The target is a NIPSNAP domain-containing protein from Alphaproteobacteria: MSATTAPGMVEQTYLKAEPGARAALARYIVANWLAMDRVATEQGWFDGYTLHENADGDAAGWDLLVTVHYRSADGYADPATQAAFEAIRRAHREVSIDGRRLAQLGRIVRHQRLRPIAPVLPPASPLPPAAVSGPQR

The starting design is an 81-residue helical minibinder: MSDSELEGDVSMEELKDLLFIALALGEDPRRYVRVLLKKYGKAGEKAVEKVYEEVGKMDDKELKKKLEEAIRRAEEARRRR

In silico complex, binder last:
Amino acid sequence: MSATTAPGMVEQTYLKAEPGARAALARYIVANWLAMDRVATEQGWFDGYTLHENADGDAAGWDLLVTVHYRSADGYADPATQAAFEAIRRAHREVSIDGRRLAQLGRIVRHQRLRPIAPVLPPASPLPPAAVSGPQR
Amino acid sequence: MSDSELEGDVSMEELKDLLFIALALGEDPRRYVRVLLKKYGKAGEKAVEKVYEEVGKMDDKELKKKLEEAIRRAEEARRRR
Repeated sequence: MSATTAPGMVEQTYLKAEPGARAALARYIVANWLAMDRVATEQGWFDGYTLHENADGDAAGWDLLVTVHYRSADGYADPATQAAFEAIRRAHREVSIDGRRLAQLGRIVRHQRLRPIAPVLPPASPLPPAAVSGPQR
Repeated sequence: MSDSELEGDVSMEELKDLLFIALALGEDPRRYVRVLLKKYGKAGEKAVEKVYEEVGKMDDKELKKKLEEAIRRAEEARRRR
């Protein structure tokens, strides 16, 4: 019934690390959250995901930023996306970092949803859009 | 449980318990934090901070005891809905 697709929702999760724990927190996020986000991307529910660290020091009040690019314009509110990610989450087995729980490494301090208005072409686009014919990831 | 259900019928106290449970079990907490921040703004921010602080300070024995309590409260709240 969908005539066209609106751009997928982009969702940002900002984390503040405990003192001295930024590297361990990043390893935790890679081993756990990004592992699940990768599966969701491989299944076609996400278009991609990134982890960035704050380059400007502690003034902004956060250390790490996780960004998820949903296929759906509704993002996680899309019921099919929710169901798929819940299944991925249930299948995921937590990986400890240094024997510490997430809350001992850091906490989420901000969450933000973004609707793309003007997409930016990736700097390393592998092919022009008209030439792309490969299989899905 | 859908995000729509979490935003509508679930109290702040139940959301705090769900977040606590997720953190204690090492499950992805993003869903519960998302709803707390969206639904309660600054009060949600303080709630998230408090739950993280509590879980981060507990030793394993206290965490297990509090986890059992949080699960019971969440189950009771769900039955009332």

The site spans helices, strands and loops of the target. Binder helix 3 lies across the middle, with R30, R31 and R34 forming salt bridges to target D37, E86 and E11 respectively, and P29, V33 and L37 resting against target W33, I108 and H111. Binder helices 4 and 5 cover the target stretch from R101 to R107, while binder D3 reaches target Y76 and Q82. All structures and outcomes here are computed predictions, and none has been tested experimentally.

## Candidate 1: E49K

The E49K variant is likely to bind the target more avidly than the starting design. The glutamate, in binder helix 4, only grazes target R107, whereas the lysine lies against it. That brings like charges together, so the gain presumably comes from something else, perhaps contact along the two long side chains. E49K is carried forward.

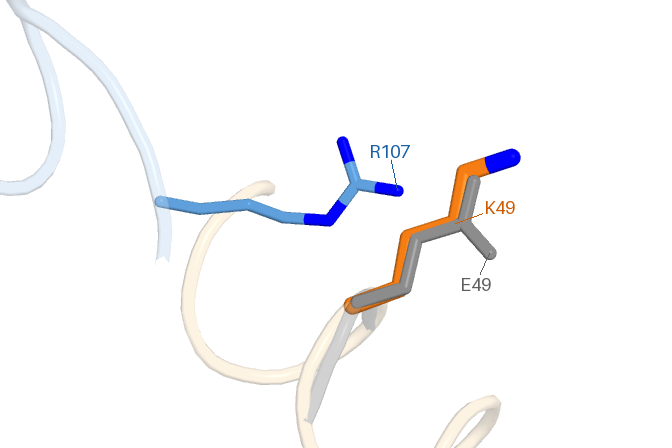
E49K beside target R107, with the old side chain in gray, the new one in orange and target residues in blue. Each close-up shows one of several predicted models, with close polar atoms joined by dashes; the text follows the consensus of the predictions, so the two can differ.

## Candidate 2: L23F+L63Y

The L23F+L63Y variant is predicted to bind far less tightly than the running best. Binder L23, in helix 2, brushes target R101 and L102, and L63, in helix 5, rests against R101. With both made aromatic, the binder has no reliable placement. The rings may crowd this edge or disturb the binder's own packing, and either could be responsible.

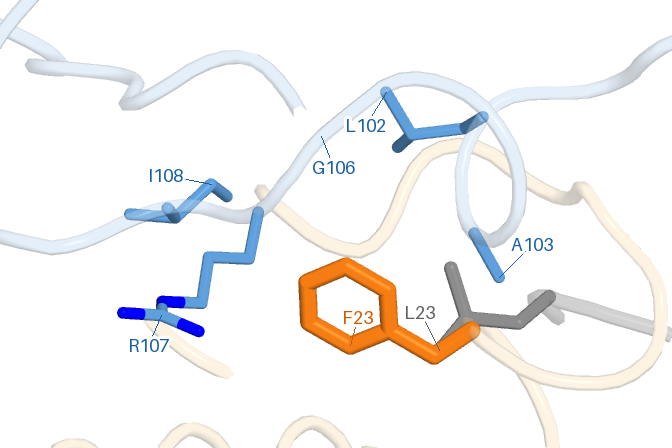
L23F with target L102, A103, G106, R107 and I108.

## Candidate 3: R31E+V48L

For R31E+V48L, the modelled interface binds much worse. Binder R31 lies against target Y76, hydrogen bonds to Q82 and forms a salt bridge with E86. The glutamate keeps contact with Y76, adding a hydrogen bond, and pairs with target R89, but now sits near E86 with the same charge. Binder E27 loses its own bridge to R89, and K49 leaves target R107. Position 48, in helix 4, only skims target I108 with either side chain, so the charge reversal is the likelier cause.

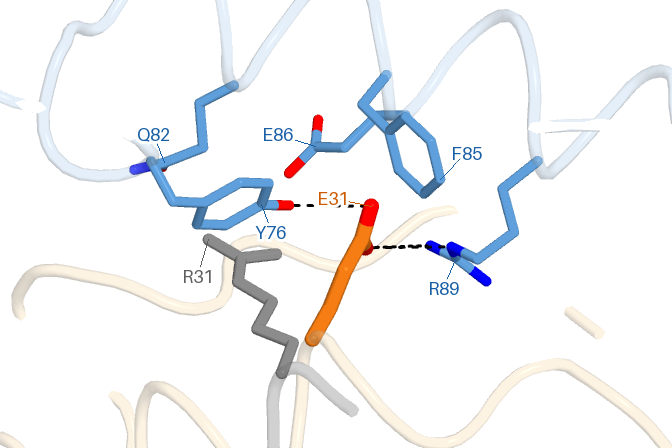
R31E with target Y76, Q82, F85, E86 and R89.

## Candidate 4: K49L

With K49L included, the binder is expected to underperform the running best. Leucine still touches target R107 and removes the like-charge pairing, but elsewhere binder E27 loses its bridge to target R89, binder V55 loses its backbone hydrogen bond to target R101, and binder R31 comes close to R89. Contact with R107 alone does not seem to explain why lysine is preferred.

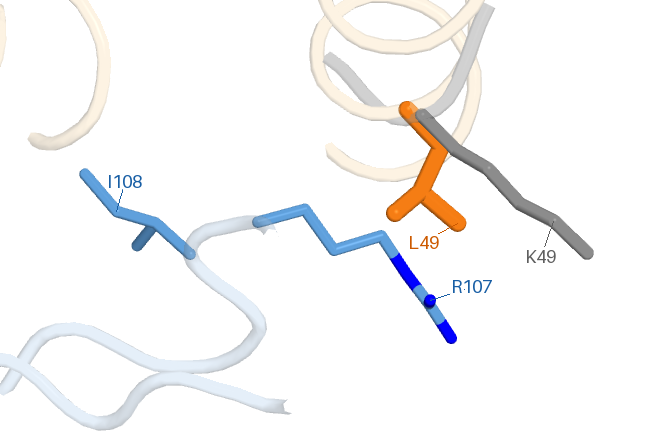
K49L with target R107 and I108.

## Candidate 5: R30F+Y52E

The predicted interaction between the target and the R30F+Y52E variant suffers badly, with no dependable binding mode left. Binder R30 lies against target W33 while pairing with D37, and phenylalanine cannot make that salt bridge. Binder Y52, in helix 4, covers target A103, G106 and R107, where glutamate offers a charge in place of a broad ring. Either loss could be enough.

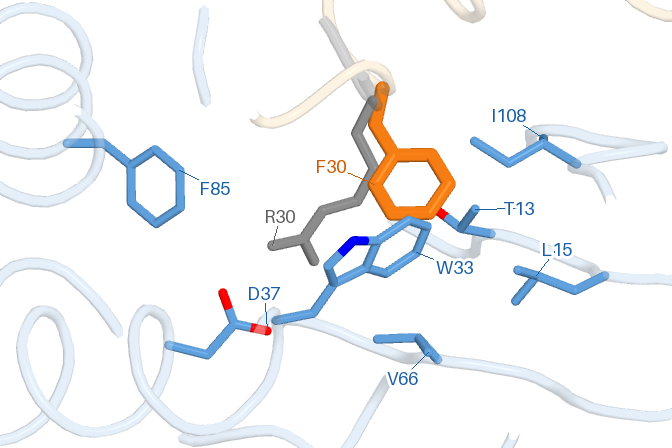
R30F, with the variant laid onto the earlier design's pose, among target T13, W33, D37, V66, F85 and I108.

## Candidate 6: D28Q+G56E

The D28Q+G56E variant is likely to bind far less avidly than the running best. Binder D28, in the loop before helix 3, touches target M36 and R89, while G56, in helix 4, lightly meets target R101, A103 and Q104. The variant cannot be placed with confidence. Removing an acid near R89 could hurt, as could putting a long charged side chain where glycine was.

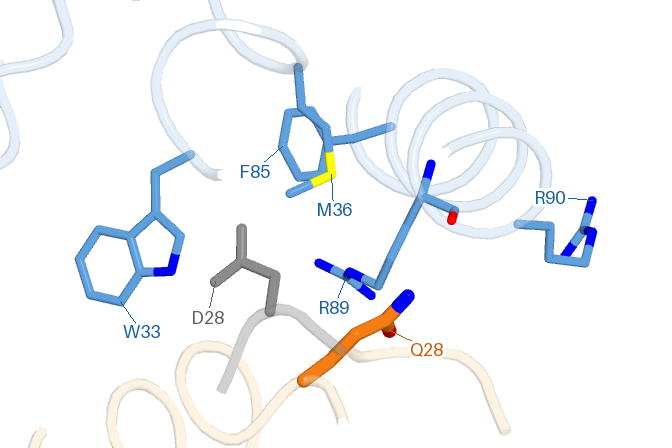
D28Q with target W33, M36, F85, R89 and R90.

## Candidate 7: K38Y

The K38Y variant is predicted to bind less tightly than the running best. Binder K38, in helix 3, sits near target R113, and tyrosine replaces that like-charge pairing with direct contact. This looks favorable on paper, so the contacts do not explain the loss. The lysine stays.

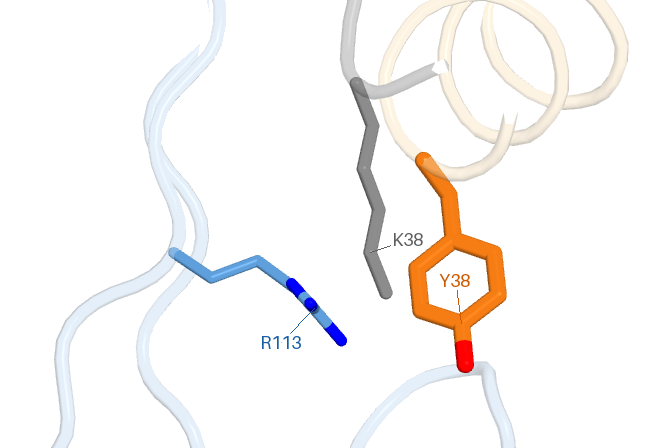
K38Y beside target R113.

## Candidate 8: R30Y+R31G

For R30Y+R31G, the interface is computed to bind much worse, and the binder's position becomes uncertain. The pair removes the salt bridges to target D37 and E86, along with the binder R31 side chain that meets target Y76 and Q82. Glycine may also loosen helix 3. The individual costs cannot be separated.

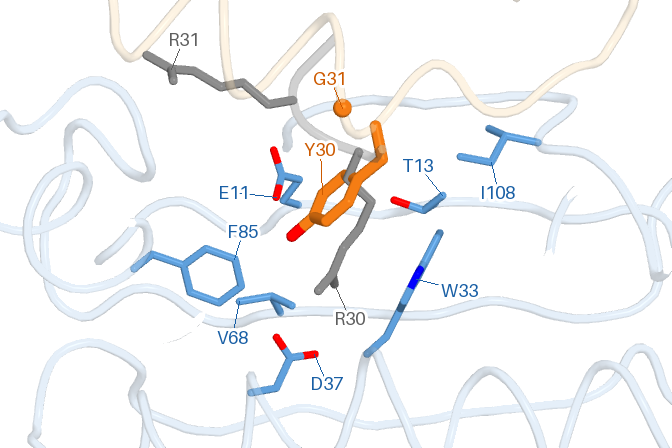
R30Y+R31G with target E11, T13, W33, D37, V68, F85 and I108.

## Candidate 9: G56A

With G56A included, the binder is expected to outbind the running best. Where glycine makes only glancing contact, alanine settles against target A103 and Q104 and gains a backbone hydrogen bond to Q104. The methyl group probably fills a small gap, and alanine's preference for helices may steady helix 4. G56A joins E49K in the running best.

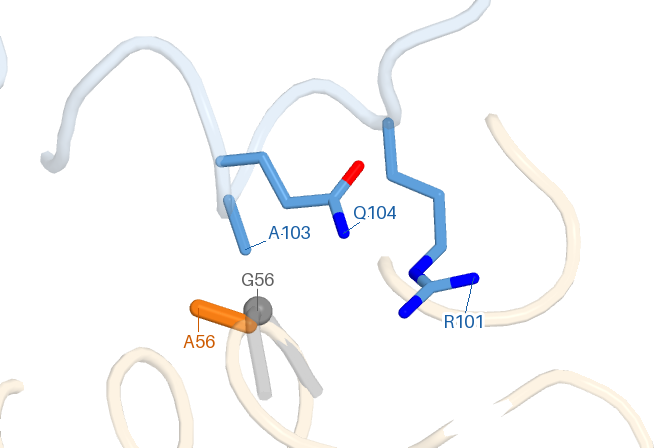
G56A with target R101, A103 and Q104.

## Candidate 10: A56Y

The modelled interaction with the A56Y variant suffers severely. Alanine fits against target A103 and Q104, but with tyrosine no trustworthy complex emerges. Since this is a single substitution, position 56 is responsible, and the simplest inference is that there is room for a methyl group but not a ring.

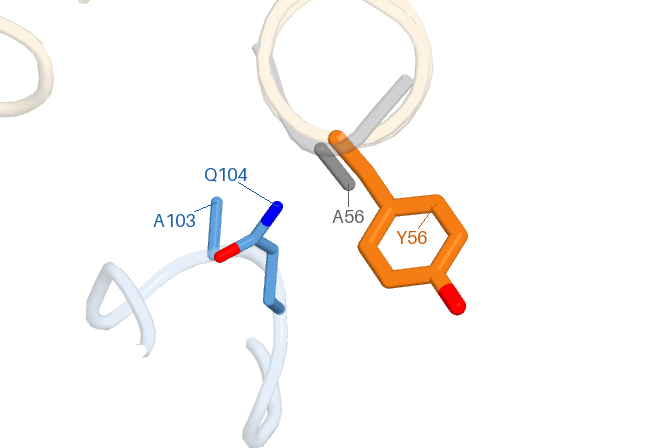
A56Y, with the variant laid onto the earlier design's pose, beside target A103 and Q104.

## Candidate 11: V55Y+A56T

The V55Y+A56T variant is likely to bind far less avidly than the running best. Binder V55 touches target A103 and hydrogen bonds through the backbone to R101, right beside A56's contacts with A103 and Q104. Enlarging both leaves the docking unresolved. That fits a tight approach by helix 4, though it does not show that threonine alone is too large.

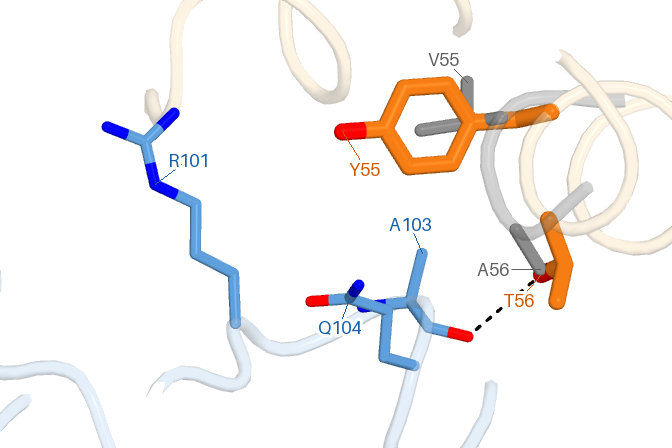
V55Y+A56T with target R101, A103 and Q104.

## Candidate 12: L23G+Y52K

The L23G+Y52K variant is predicted to bind far less tightly than the running best, and it finds no convincing position on the target. Binder L23 has only slight contact with target L102, but glycine there could weaken helix 2. Lysine at binder position 52 removes the ring from target A103, G106 and R107 and could bring a positive charge near that arginine. Both are plausible causes.

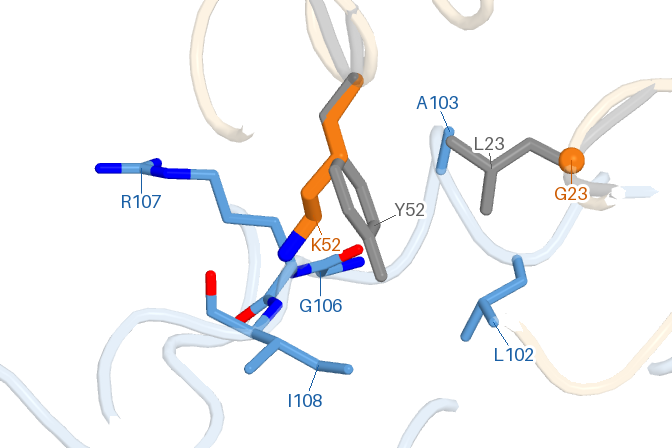
L23G+Y52K, with the variant laid onto the earlier design's pose, near target L102, A103, G106, R107 and I108.

## Candidate 13: M12P+Y52F

For M12P+Y52F, the predicted interface binds better. Binder position 12, in helix 2, makes no consistent target contact before or after. F52 keeps the tyrosine's contacts with target A103, G106 and R107 and also reaches L102 and I108, although binder A56 loses its contact and hydrogen bond with target Q104. Dropping the hydroxyl may let the ring settle into this largely nonpolar patch, but an indirect contribution from the proline cannot be excluded. Both substitutions are carried forward.

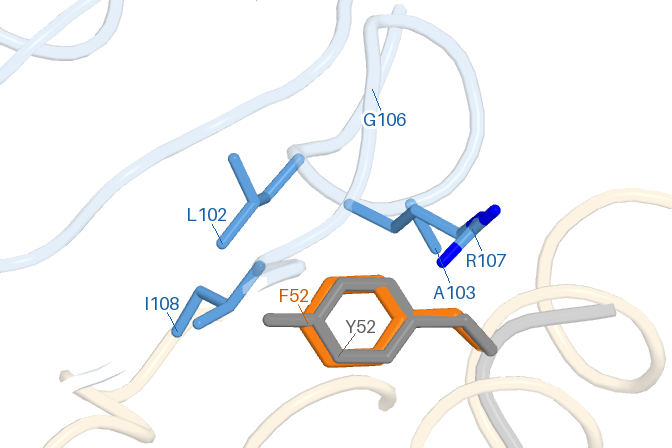
Y52F with target L102, A103, G106, R107 and I108.

## Candidate 14: R30H

With R30H included, the binder is expected to fall far short of the running best. Histidine still touches target W33 and hydrogen bonds to T13, but the salt bridge to D37 is gone. Further along helix 3, binder R34 and L37 lose contact with target H111 and R110 respectively, and a new bridge from binder D28 to target R89 does not make up for it. The shorter, mostly neutral histidine apparently cannot anchor the helix as arginine does, which also fits the candidates with phenylalanine or tyrosine here.

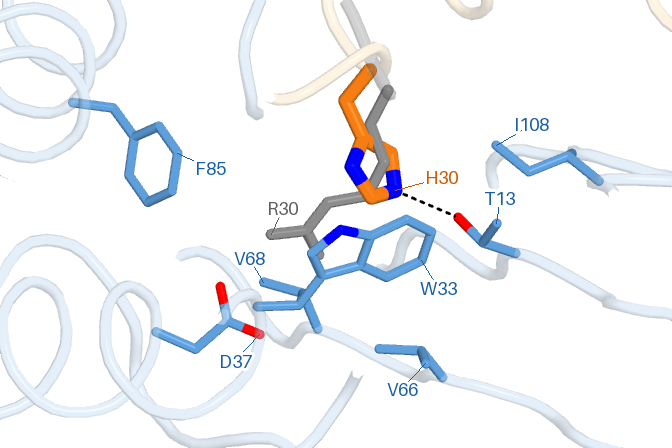
R30H with target T13, W33, D37, V66, V68, F85 and I108.

## Candidate 15: D3E+K38R

The modelled interaction between the target and the D3E+K38R variant benefits. Binder E3, in helix 1, keeps the contact with target Y76 and the backbone hydrogen bond to Q82, though it no longer otherwise rests against Q82. Binder R38 now lies against target R113 despite their shared charge. Arginines can stack through their flat guanidinium groups, which might help, but tyrosine also touched R113 and fared worse, so contact alone is not the explanation. Neither substitution is isolated, and both are kept.

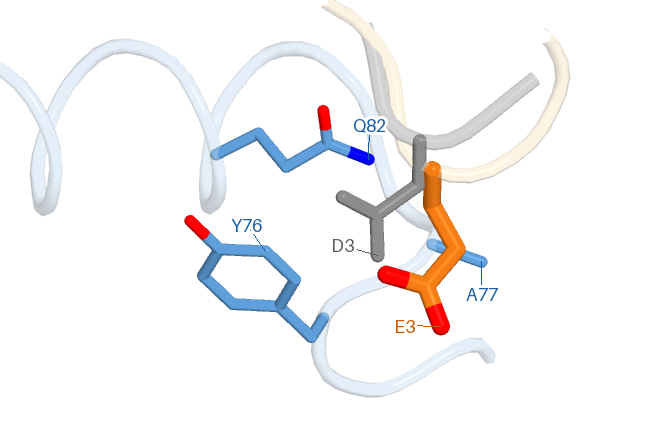
D3E with target Y76, A77 and Q82.

## Candidate 16: D28E

The D28E variant is likely to bind about as well as the running best. The longer acid keeps the contacts with target M36 and R89, reaches W33 and forms a salt bridge with R89, which binder R31 now touches too. The added contacts bring no clear gain, perhaps because a flexible side chain pays a price for being held still. D28 stays.

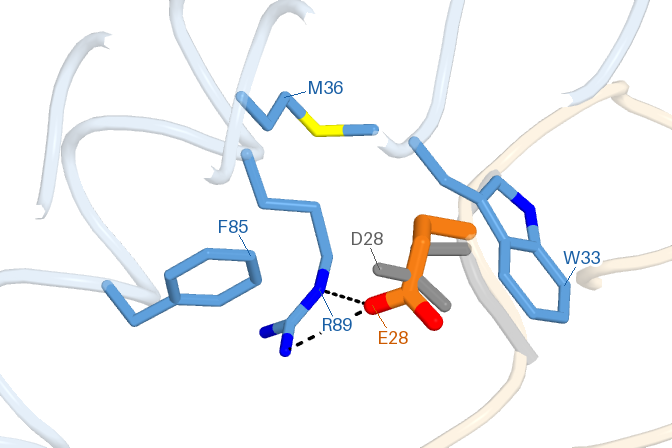
D28E with target W33, M36, F85 and R89.

## The resulting design

The best design overall is candidate 15, carrying D3E+M12P+K38R+E49K+Y52F+G56A. It has a confidently modelled interface and is predicted to bind far better than the start.

Its sequence is: MSESELEGDVSPEELKDLLFIALALGEDPRRYVRVLLRKYGKAGEKAVKKVFEEVAKMDDKELKKKLEEAIRRAEEARRRR

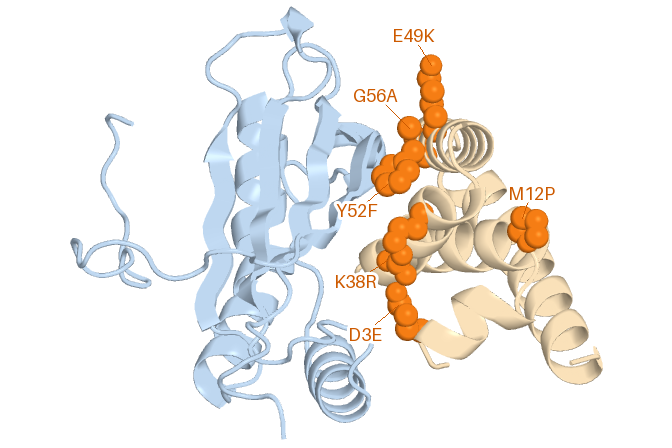
The whole final complex, with the target in pale blue, the binder in pale orange and side chains that differ from the start as orange spheres.

## What this target wants

The predictions favor a binder whose helix 3 presents arginines to the target's acids: R30 to D37, R31 to E86 and R34 to E11. The evidence is clearest for R30, while R31 is changed only in pairs and R34 is untested. Binder P29, V33 and L37 supply nonpolar contact around them, and binder M58, D60 and L63 hold target R101, though their individual contributions are unknown.

On helix 4, the predictions favor an aromatic ring at binder position 52, with phenylalanine covering target L102, A103 and G106 to I108, and an alanine at 56 against target A103. At the edges, they favor lysine at 49 and retain arginine at 38, even though both face target arginines. Either acid serves at binder position 28.

The changes to avoid are replacing binder R30 and putting a bulky residue at 56. Charge at 52 and loss of the positive charge at 31 also look risky, although those come only from paired substitutions. Nor should a like-charge neighbor be removed on sight, since leucine at 49 and tyrosine at 38 both weaken predicted binding.